# Tuning a minibinder against a YbaB/EbfC protein

The target is a YbaB/EbfC DNA-binding family protein from Actinoallomurus: MSAPQGGMPADYGRRLEELRRLRSDVDDVTATARSRNGDVWLEVGASGELRAIRFGPQALKQLSAQRLAQTIMTLVTEAREDAAGRAKEMTAAFLPEDMAERLRDGETDLMAFLPPPPRVPEFGQD

The starting design is a 69-residue minibinder: SAEFALAVAELMQAVESGELSPAEAAARFREHFADELRRLGIDLDDYDLVIEIDHSDDGVSLEARLERR

In silico complex, binder last:
Amino acid sequence: MSAPQGGMPADYGRRLEELRRLRSDVDDVTATARSRNGDVWLEVGASGELRAIRFGPQALKQLSAQRLAQTIMTLVTEAREDAAGRAKEMTAAFLPEDMAERLRDGETDLMAFLPPPPRVPEFGQD
Amino acid sequence: SAEFALAVAELMQAVESGELSPAEAAARFREHFADELRRLGIDLDDYDLVIEIDHSDDGVSLEARLERR
């Protein structure tokens, strides 16, 4: 049996590409949140970064700076939780069911199932 | 961050009160937004920051978003 020489690099490479594509799809996840009257709206990405924000005229007229800032932080928190949940569901859908349940239960970290970002071994391997 | 949120809120109050022109507000908002993204390690060379400030009878509104180049 010469399995080491003939290897399975094609199956391994395909699986790595699938994981990289999943990582890219997870990185593209966004979520939005808006205040009850729609005066403040925002969008965050999967890493929690703010991608967009909008203030309607009533937000600027009716809220003190302190209350507006608190509204922003509340919405950011809600959107970040939504984005993280969507990323978790995408990752869980890729996994065998027993591992997906462990991810949903918080028994393992989301990033443990994703490949590292692609890197050229110029700096990070020295 | 809470610091960014407060700075943006105070900036928007200054526009509403008339202490800043829309052009001044957009420039300052761009600075705060860029600083926040740099803190997060986001490479701004890949993005355009689009800012719109509208005046109407209802008041002042603002939208800012990142667009990939």
């Amino acid at each position: 049996m010469s399995a080491p020489q003939g290897g399975m690099p094609a199956d391994y490479g395909r699986r790595l590409e699938e994981l990289r594509r999943l990582r890219s799809d997870v990185d593209d996840v966004t979520a939005t949140a808006r205040s009850r009257n729609g005066d403040v709206w925002l969008e965050v990405g999967a890493s929690g970064e703010l991608r967009a924000i909008r203030f309607g005229p009533q937000a600027l007229k009716q809220l003190s700076a302190q209350r507006l800032a608190q509204t922003i932080m509340t919405l950011v928190t809600e959107a970040r939780e939504d984005a993280a949940g969507r990323a978790k569901e995408m990752t869980a859908a890729f996994l065998p069911e027993d591992m997906a349940e462990r991810l949903r239960d918080g028994e393992t970290d989301l990033m443990a199932f994703l490949p590292p970002p692609p890197r050229v071994p110029e700096f990070g391997q020295d | 961050s809470a610091e960014f949120a407060l700075a943006v809120a105070e900036l928007m109050q200054a526009v509403e009160s008339g202490e800043l022109s829309p052009a001044e507000a957009a420039a300052r908002f761009r600075e705060h937004f860029a600083d926040e993204l740099r803190r997060l390690g986001i490479d701004l060379d890949d993005y355009d920051l689009v800012i719109e400030i509208d005046h109407s009878d209802d008041g002042v509104s603002l939208e800012a978003r990142l667009e990939r180049r």

The binder's first helix lies against the target helix spanning A65 to M73, while its second strand pairs with the target strand from R51 to F55. Its second helix and the following loop meet target E49 and L50.

All structures and outcomes here are computed predictions, and none has been checked by experiment. Each step mutates the baseline, meaning the best design so far, and is judged against it.

## The target loop and the facing helices

We begin with F33Y+E52R. Binder F33 rests against target L50, while binder E52 has no lasting partner on the target. In the model, this mutant looks like an improvement, and it becomes the baseline. Y33 keeps the ring contact and adds a hydrogen bond to the backbone of target L50. R52 makes no steady contact, so the new hydroxyl is the likelier explanation, though neither mutation is tested alone.

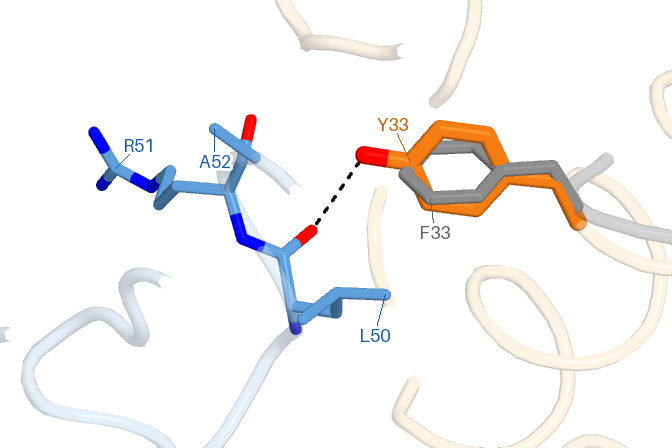
F33Y beside target L50, R51 and A52, with the old side chain gray, the new one orange and target residues blue. Each close-up shows one of several predicted models, with close polar atoms joined by dashes; some don't hold up in repeat predictions, and the text doesn't count them.

Next comes A5V+R65K. Binder A5 nestles among target A69, I72 and M73, and R65, on the second strand, touches target A52. The pair tends to leave predicted binding alone and is not kept. Both replacements retain their partners, suggesting that these conservative changes fit but add little.

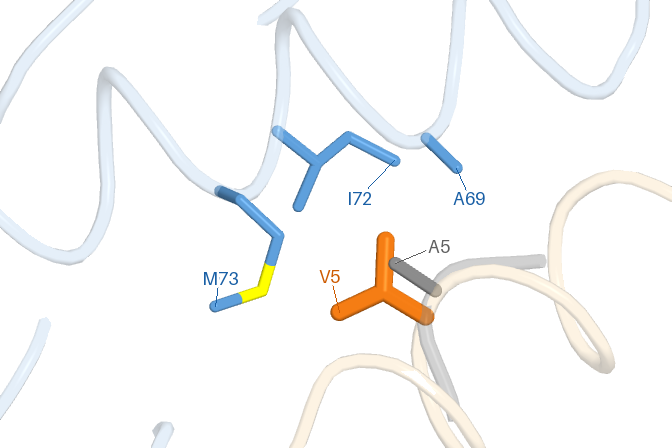
A5V with target A69, I72 and M73.

In A9E+I42Q, the first-helix alanine faces target A65 and L68, and the loop isoleucine meets target E49. Versus the baseline, this variant is predicted to be a far weaker binder. E9 meets target L60 instead, and binder A5 loses target I72 and M73, although Q42 gains a hydrogen bond to the target L50 backbone. A charged side chain in a snug nonpolar space may be displacing the helix.

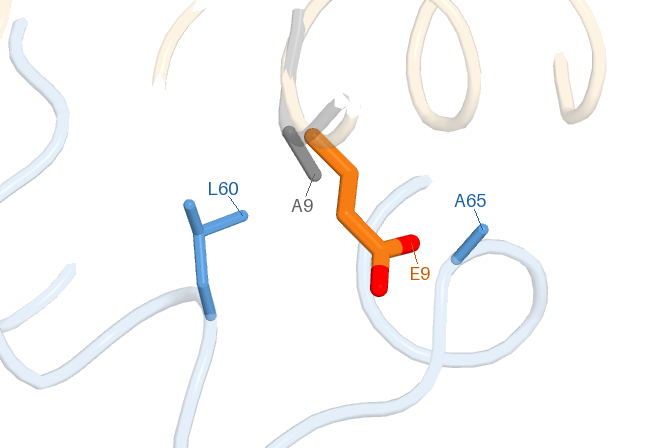
A9E with target L60 and A65, the old binder overlaid on the new pose.

Q13Y+V60K changes a first-helix glutamine touching target A65 and a second-strand valine that grazes target G56, P57 and L60. Honestly, the prediction looks like a wash, so the baseline stays. Y13 spreads across target L60, S64, A65 and L68 and hydrogen-bonds to the L63 backbone, while K60 remains marginal. Losses elsewhere, including binder F4 against target L50, may offset the gains.

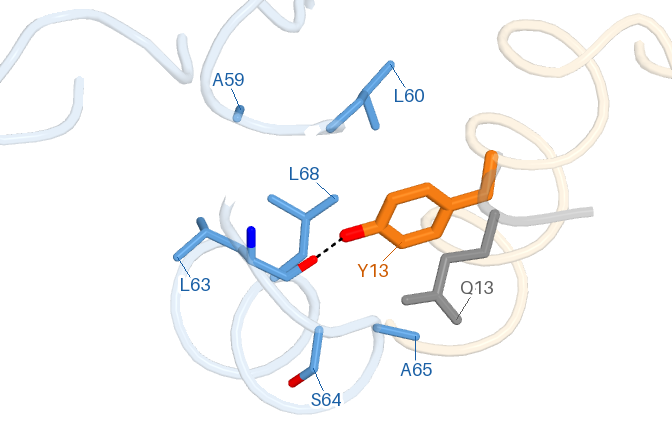
Q13Y among target A59, L60, L63, S64, A65 and L68.

## The paired strands and their surroundings

Consider L62R+A64V. Binder L62 leans on target I53 and F55, and the backbones of binder L62 and A64 bond to F55 and I53 respectively. Modelled binding hardly moves, and the pair is set aside. Both backbone bonds survive, R62 turns to target L60, and V64 picks up target I53. Valine, which suits strands, may replace some of the packing that leucine supplied.

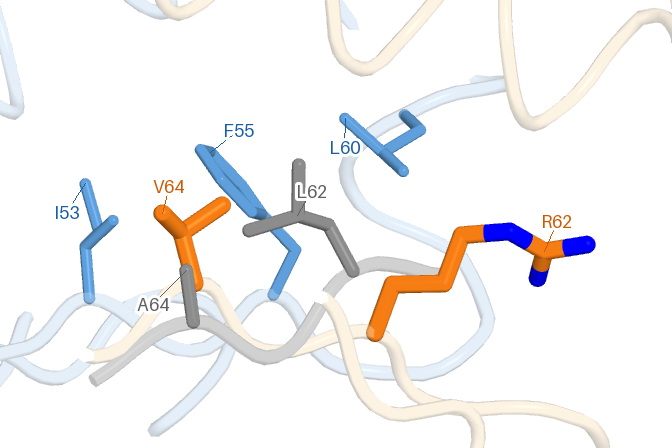
L62R+A64V with target I53, F55 and L60.

A5Y+R65D revisits the alanine beside target A69, I72 and M73 and the arginine beside target A52. Against the baseline, the variant is expected to bind much more weakly. The binder adopts a different pose, with neither new residue holding a contact. Since valine fits at position 5, the tyrosine ring may simply be too large, though the charge reversal could also contribute.

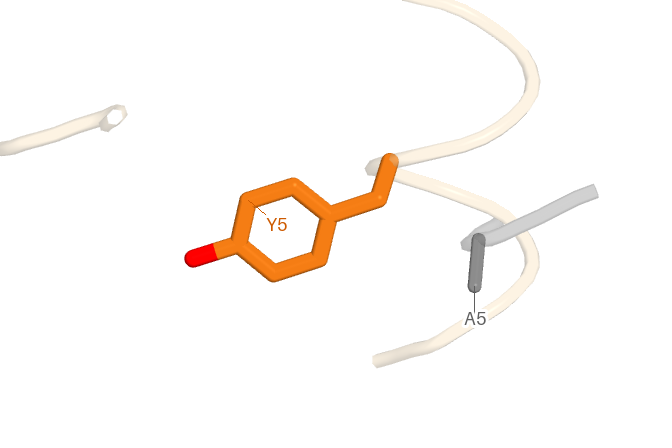
A5Y, the old binder overlaid on the new pose, with no target residue near enough to draw.

With L6Q+D58K, we change a first-helix leucine touching target A69 and a loop aspartate that meets target P57 and bonds through its backbone to target K61. The computed result looks like a draw, and neither mutation is kept. All these contacts persist, plausibly because they depend little on side-chain identity.

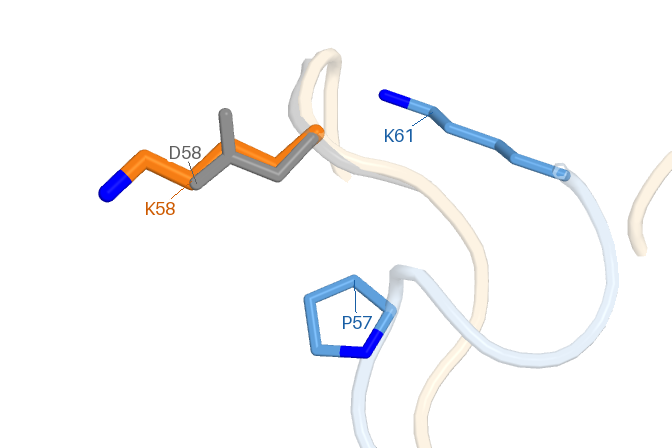
D58K beside target P57 and K61.

Take A2M+L37R, where A2 in the first helix brushes target M73 and L37 in the second skims target E49 and L50. Predicted binding stays about level, leaving the baseline in place. M2 reaches target A69, Q70 and M73, while R37 finds no stable partner. The extra packing near the helix tip may be worth little, or R37 may cancel it.

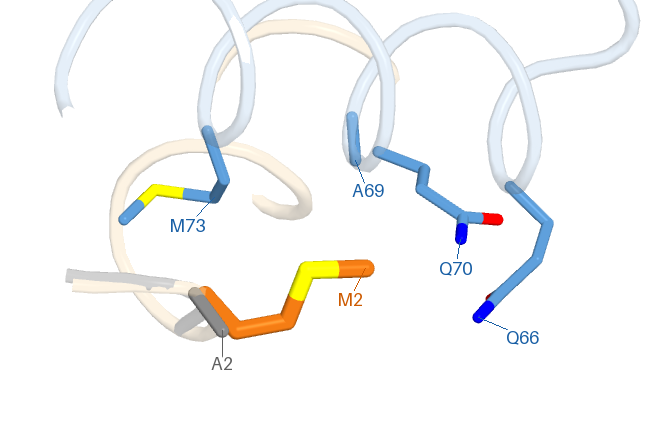
A2M with target Q66, A69, Q70 and M73.

## Around the target's strand-to-helix turn

D57Y+S61Y alters a loop aspartate just within reach of target K61 and a strand serine against target G56. This variant is probably a weaker binder than the baseline, the model suggests. Y57 holds no contact, while Y61 covers target R54, G56 and P57. Binder V8 and L62 both lose target F55, so accommodating the rings may cost more valuable nonpolar packing.

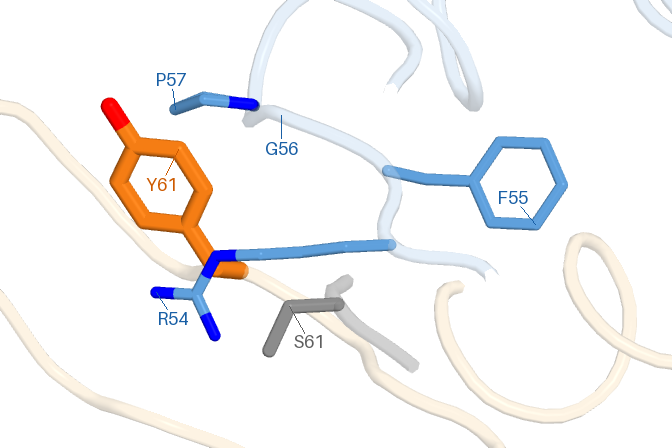
S61Y with target R54, F55, G56 and P57, the old binder overlaid on the new pose.

Q13D+V60L returns to the glutamine on target A65 and the valine loosely adjoining target G56, P57 and L60. The mutant looks like a step backward in predicted binding. D13 gives up A65 and only grazes target L60, and the new leucine remains peripheral. Aspartate may be too short, or too charged, for a surface that glutamine and tyrosine both reach.

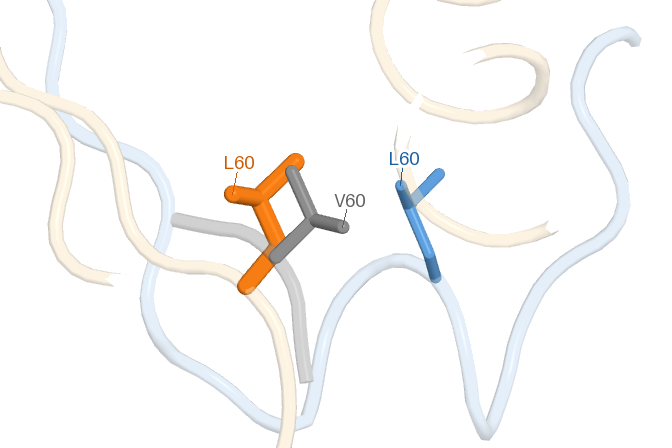
Binder V60L beside target L60.

Now consider A9K+E63H, which replaces the alanine facing target A65 and L68 and a strand glutamate against target R54. It sharply worsens predicted binding. H63 keeps R54, and K9 hydrogen-bonds to the backbones of target L60 and L63, but the pose shifts and binder A5 again loses target I72 and M73. Long side chains of either charge at position 9 accompany the same disruption, which points to a lack of room.

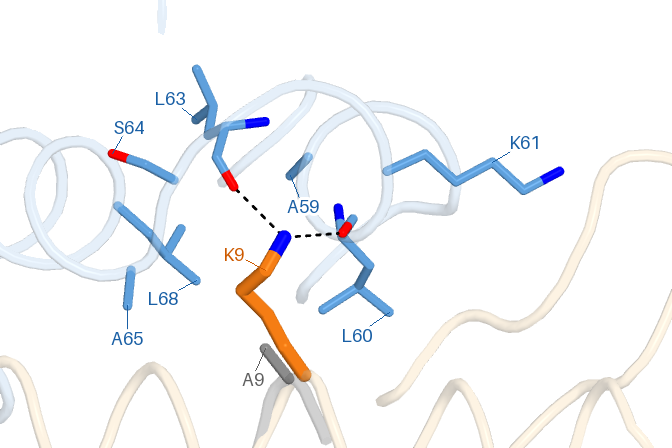
A9K near target L60, L63, A65 and L68, the old binder overlaid on the new pose.

## The interface rim and the strand edge

In A2V+L37M, the original residues make only glancing contact, A2 with target M73 and L37 with target E49 and L50. Versus the baseline, the variant is expected to bind about equally well, and it is not adopted. V2 still just brushes M73, while M37 settles against E49. Both positions seem tolerant of change.

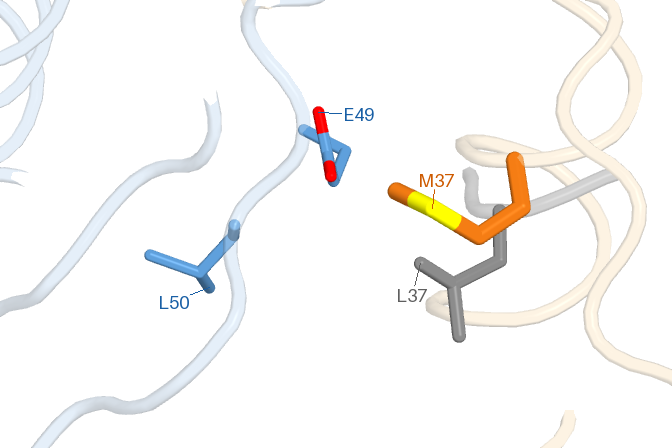
L37M beside target E49 and L50.

S61R+L66Y changes two second-strand residues: S61 touches target G56, and L66 lies against target R51, sharing a backbone hydrogen bond with it. This mutant looks like a gain in predicted binding and becomes the baseline. R61 lies against target W41 and R54, despite the latter's like charge, and Y66 meets target E49.

The pose also shifts, sliding the strand pairing by two residues. Binder V60, L62 and A64 now bond to target F55, I53 and R51 respectively, and binder V8 gains target I53 and I72. The benefit may come from this rearrangement as a whole, and neither mutation can be credited alone.

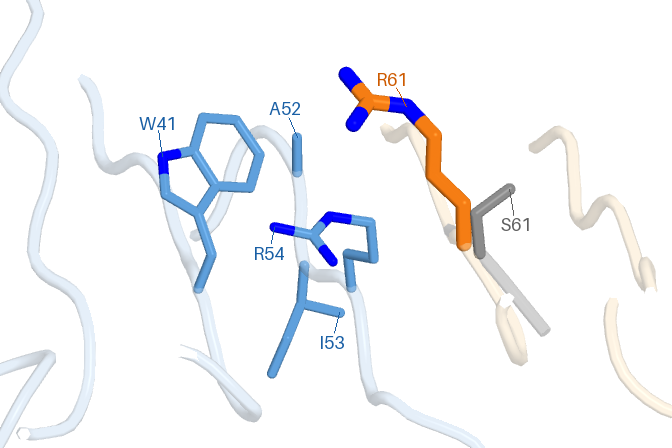
S61R with target W41, A52, I53 and R54, the old binder overlaid on the new pose.

## The binder's helices and second strand

Turn to M12N+R68K. M12, in the first helix, rests on target F55, while binder R68 sits near the similarly charged target R119. The pair greatly worsens modelled binding. No reliable bound arrangement emerges, so new contacts cannot be read. Because R68K preserves charge, placing a short polar asparagine against the aromatic ring is the likelier cause.

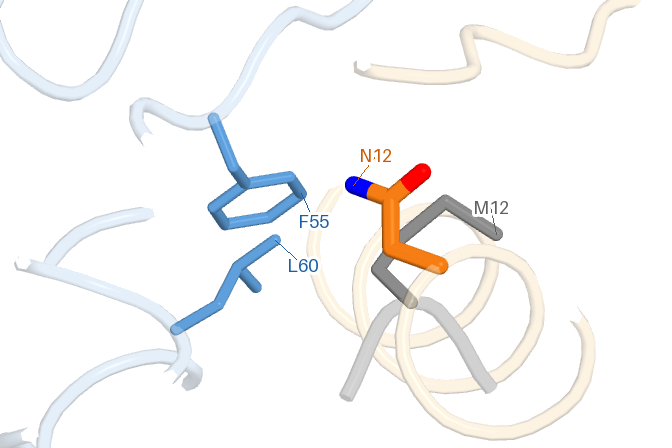
M12N with target F55 and L60, the variant overlaid on the earlier design's pose.

L40R+R69N replaces a second-helix leucine against target E49 and the terminal arginine, which grazes target D126. Compared with the baseline, this is predicted to be the weaker binder. Neither replacement holds a contact, and binder F4 and Y33 lose their packing against target L50. The leucine may help seat this side of the binder.

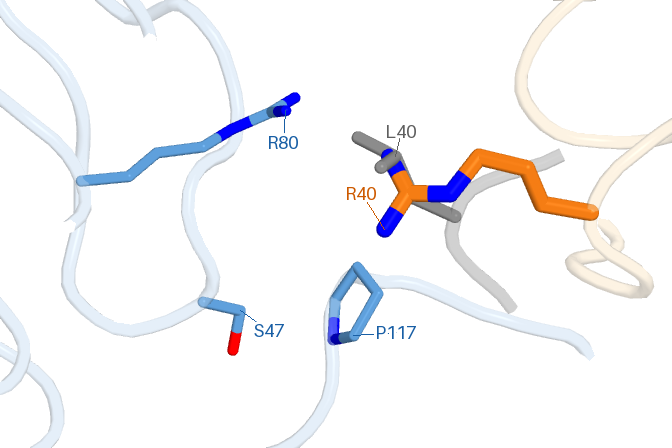
L40R with target S47, R80 and P117, the old binder overlaid on the new pose.

For Q13W+R61L, note that binder Q13 now hydrogen-bonds to the backbones of target L60 and L63 and touches L60, A65 and L68. Binder R61 meets target W41 and R54. The prediction looks like a setback. W13 keeps the hydrogen bonds but trades A65 and L68 for target S64, L61 loses W41, and binder E16 loses packing against target P57 and K61. The bulky tryptophan may be unsettling this end of the helix.

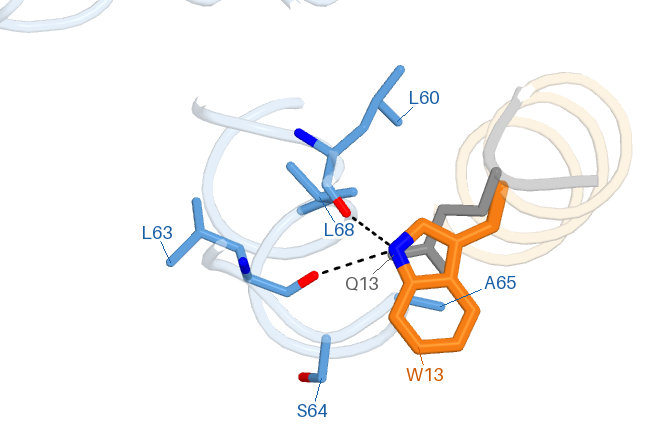
Q13W among target L60, L63, S64, A65 and L68.

Consider V60L+R61V. Binder V60 pairs with the backbone of target F55 and touches target L60, while R61 spans target W41 and R54. The pair tends to leave computed binding unchanged, so the baseline stands. The leucine preserves its predecessor's contacts, and V61 keeps only R54. Arginine's contact with W41 therefore seems dispensable, unless the leucine compensates.

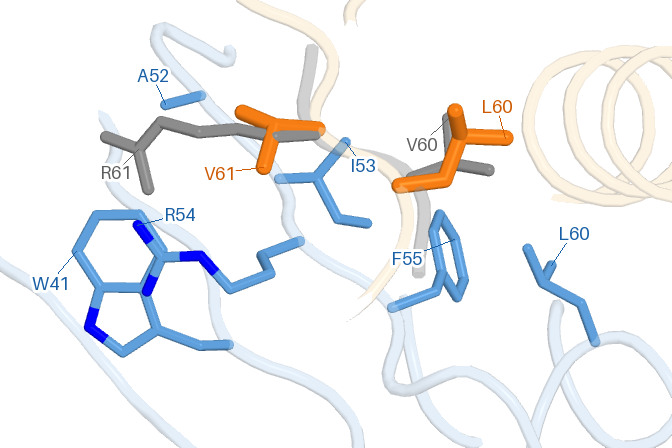
V60L+R61V with target W41, A52, I53, R54, F55 and L60.

E16P+R69D changes a first-helix glutamate that touches target P57 and L60 and forms a salt bridge with K61, along with the arginine near target D126. Versus the baseline, the variant is predicted to bind far more weakly. The model cannot place it with confidence. Proline cannot form that salt bridge and tends to disrupt helices, a plausible explanation, though the terminal charge reversal may share the blame.

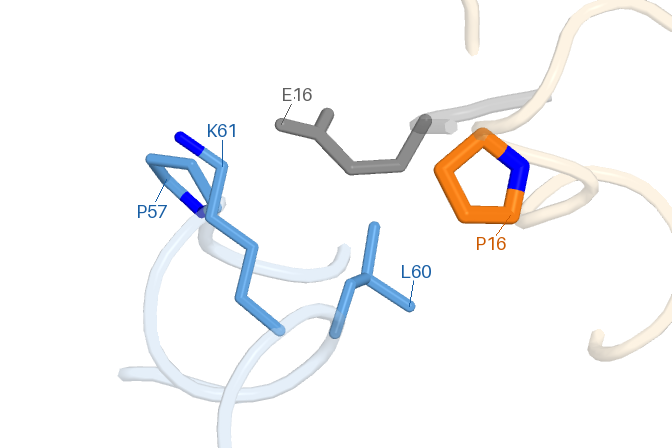
E16P with target P57, L60 and K61, the variant overlaid on the earlier design's pose.

## The whole interface

The best design carries F33Y+E52R+S61R+L66Y and is predicted to bind far better than the starting design: SAEFALAVAELMQAVESGELSPAEAAARFREHYADELRRLGIDLDDYDLVIRIDHSDDGVRLEARYERR

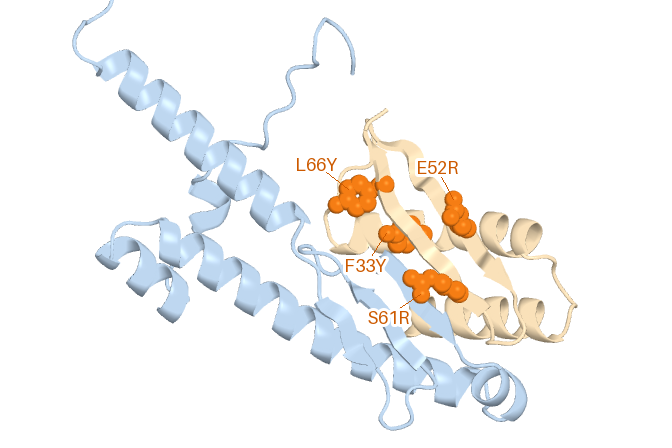
The final complex, with the target pale blue, the binder pale orange and side chains that differ from the start shown as orange spheres.

The predictions favor a first helix that fits closely against the target, with alanine or valine at binder position 5 and alanine at 9. Nonpolar V8 and M12 cover target F55, Q13 reaches the target backbone, and acidic E16 pairs with target K61. On the second helix, they favor tyrosine at 33, which both touches and hydrogen-bonds to target L50, and leucine at 40.

Along the strand, the favored arrangement pairs the backbones of binder positions 60, 62 and 64 with target F55, I53 and R51. It appears when R61 and Y66 arrive together, although valine at 61 does about as well alongside leucine at 60.

Because the mutations come in pairs, preferences at single positions remain inferences. With that caution, the predictions argue against a large ring at binder position 5, long charged residues at 9, a short polar residue at 12, aspartate or tryptophan at 13, proline at 16 and arginine at 40. They give little reward to new contacts that come at the expense of existing nonpolar packing.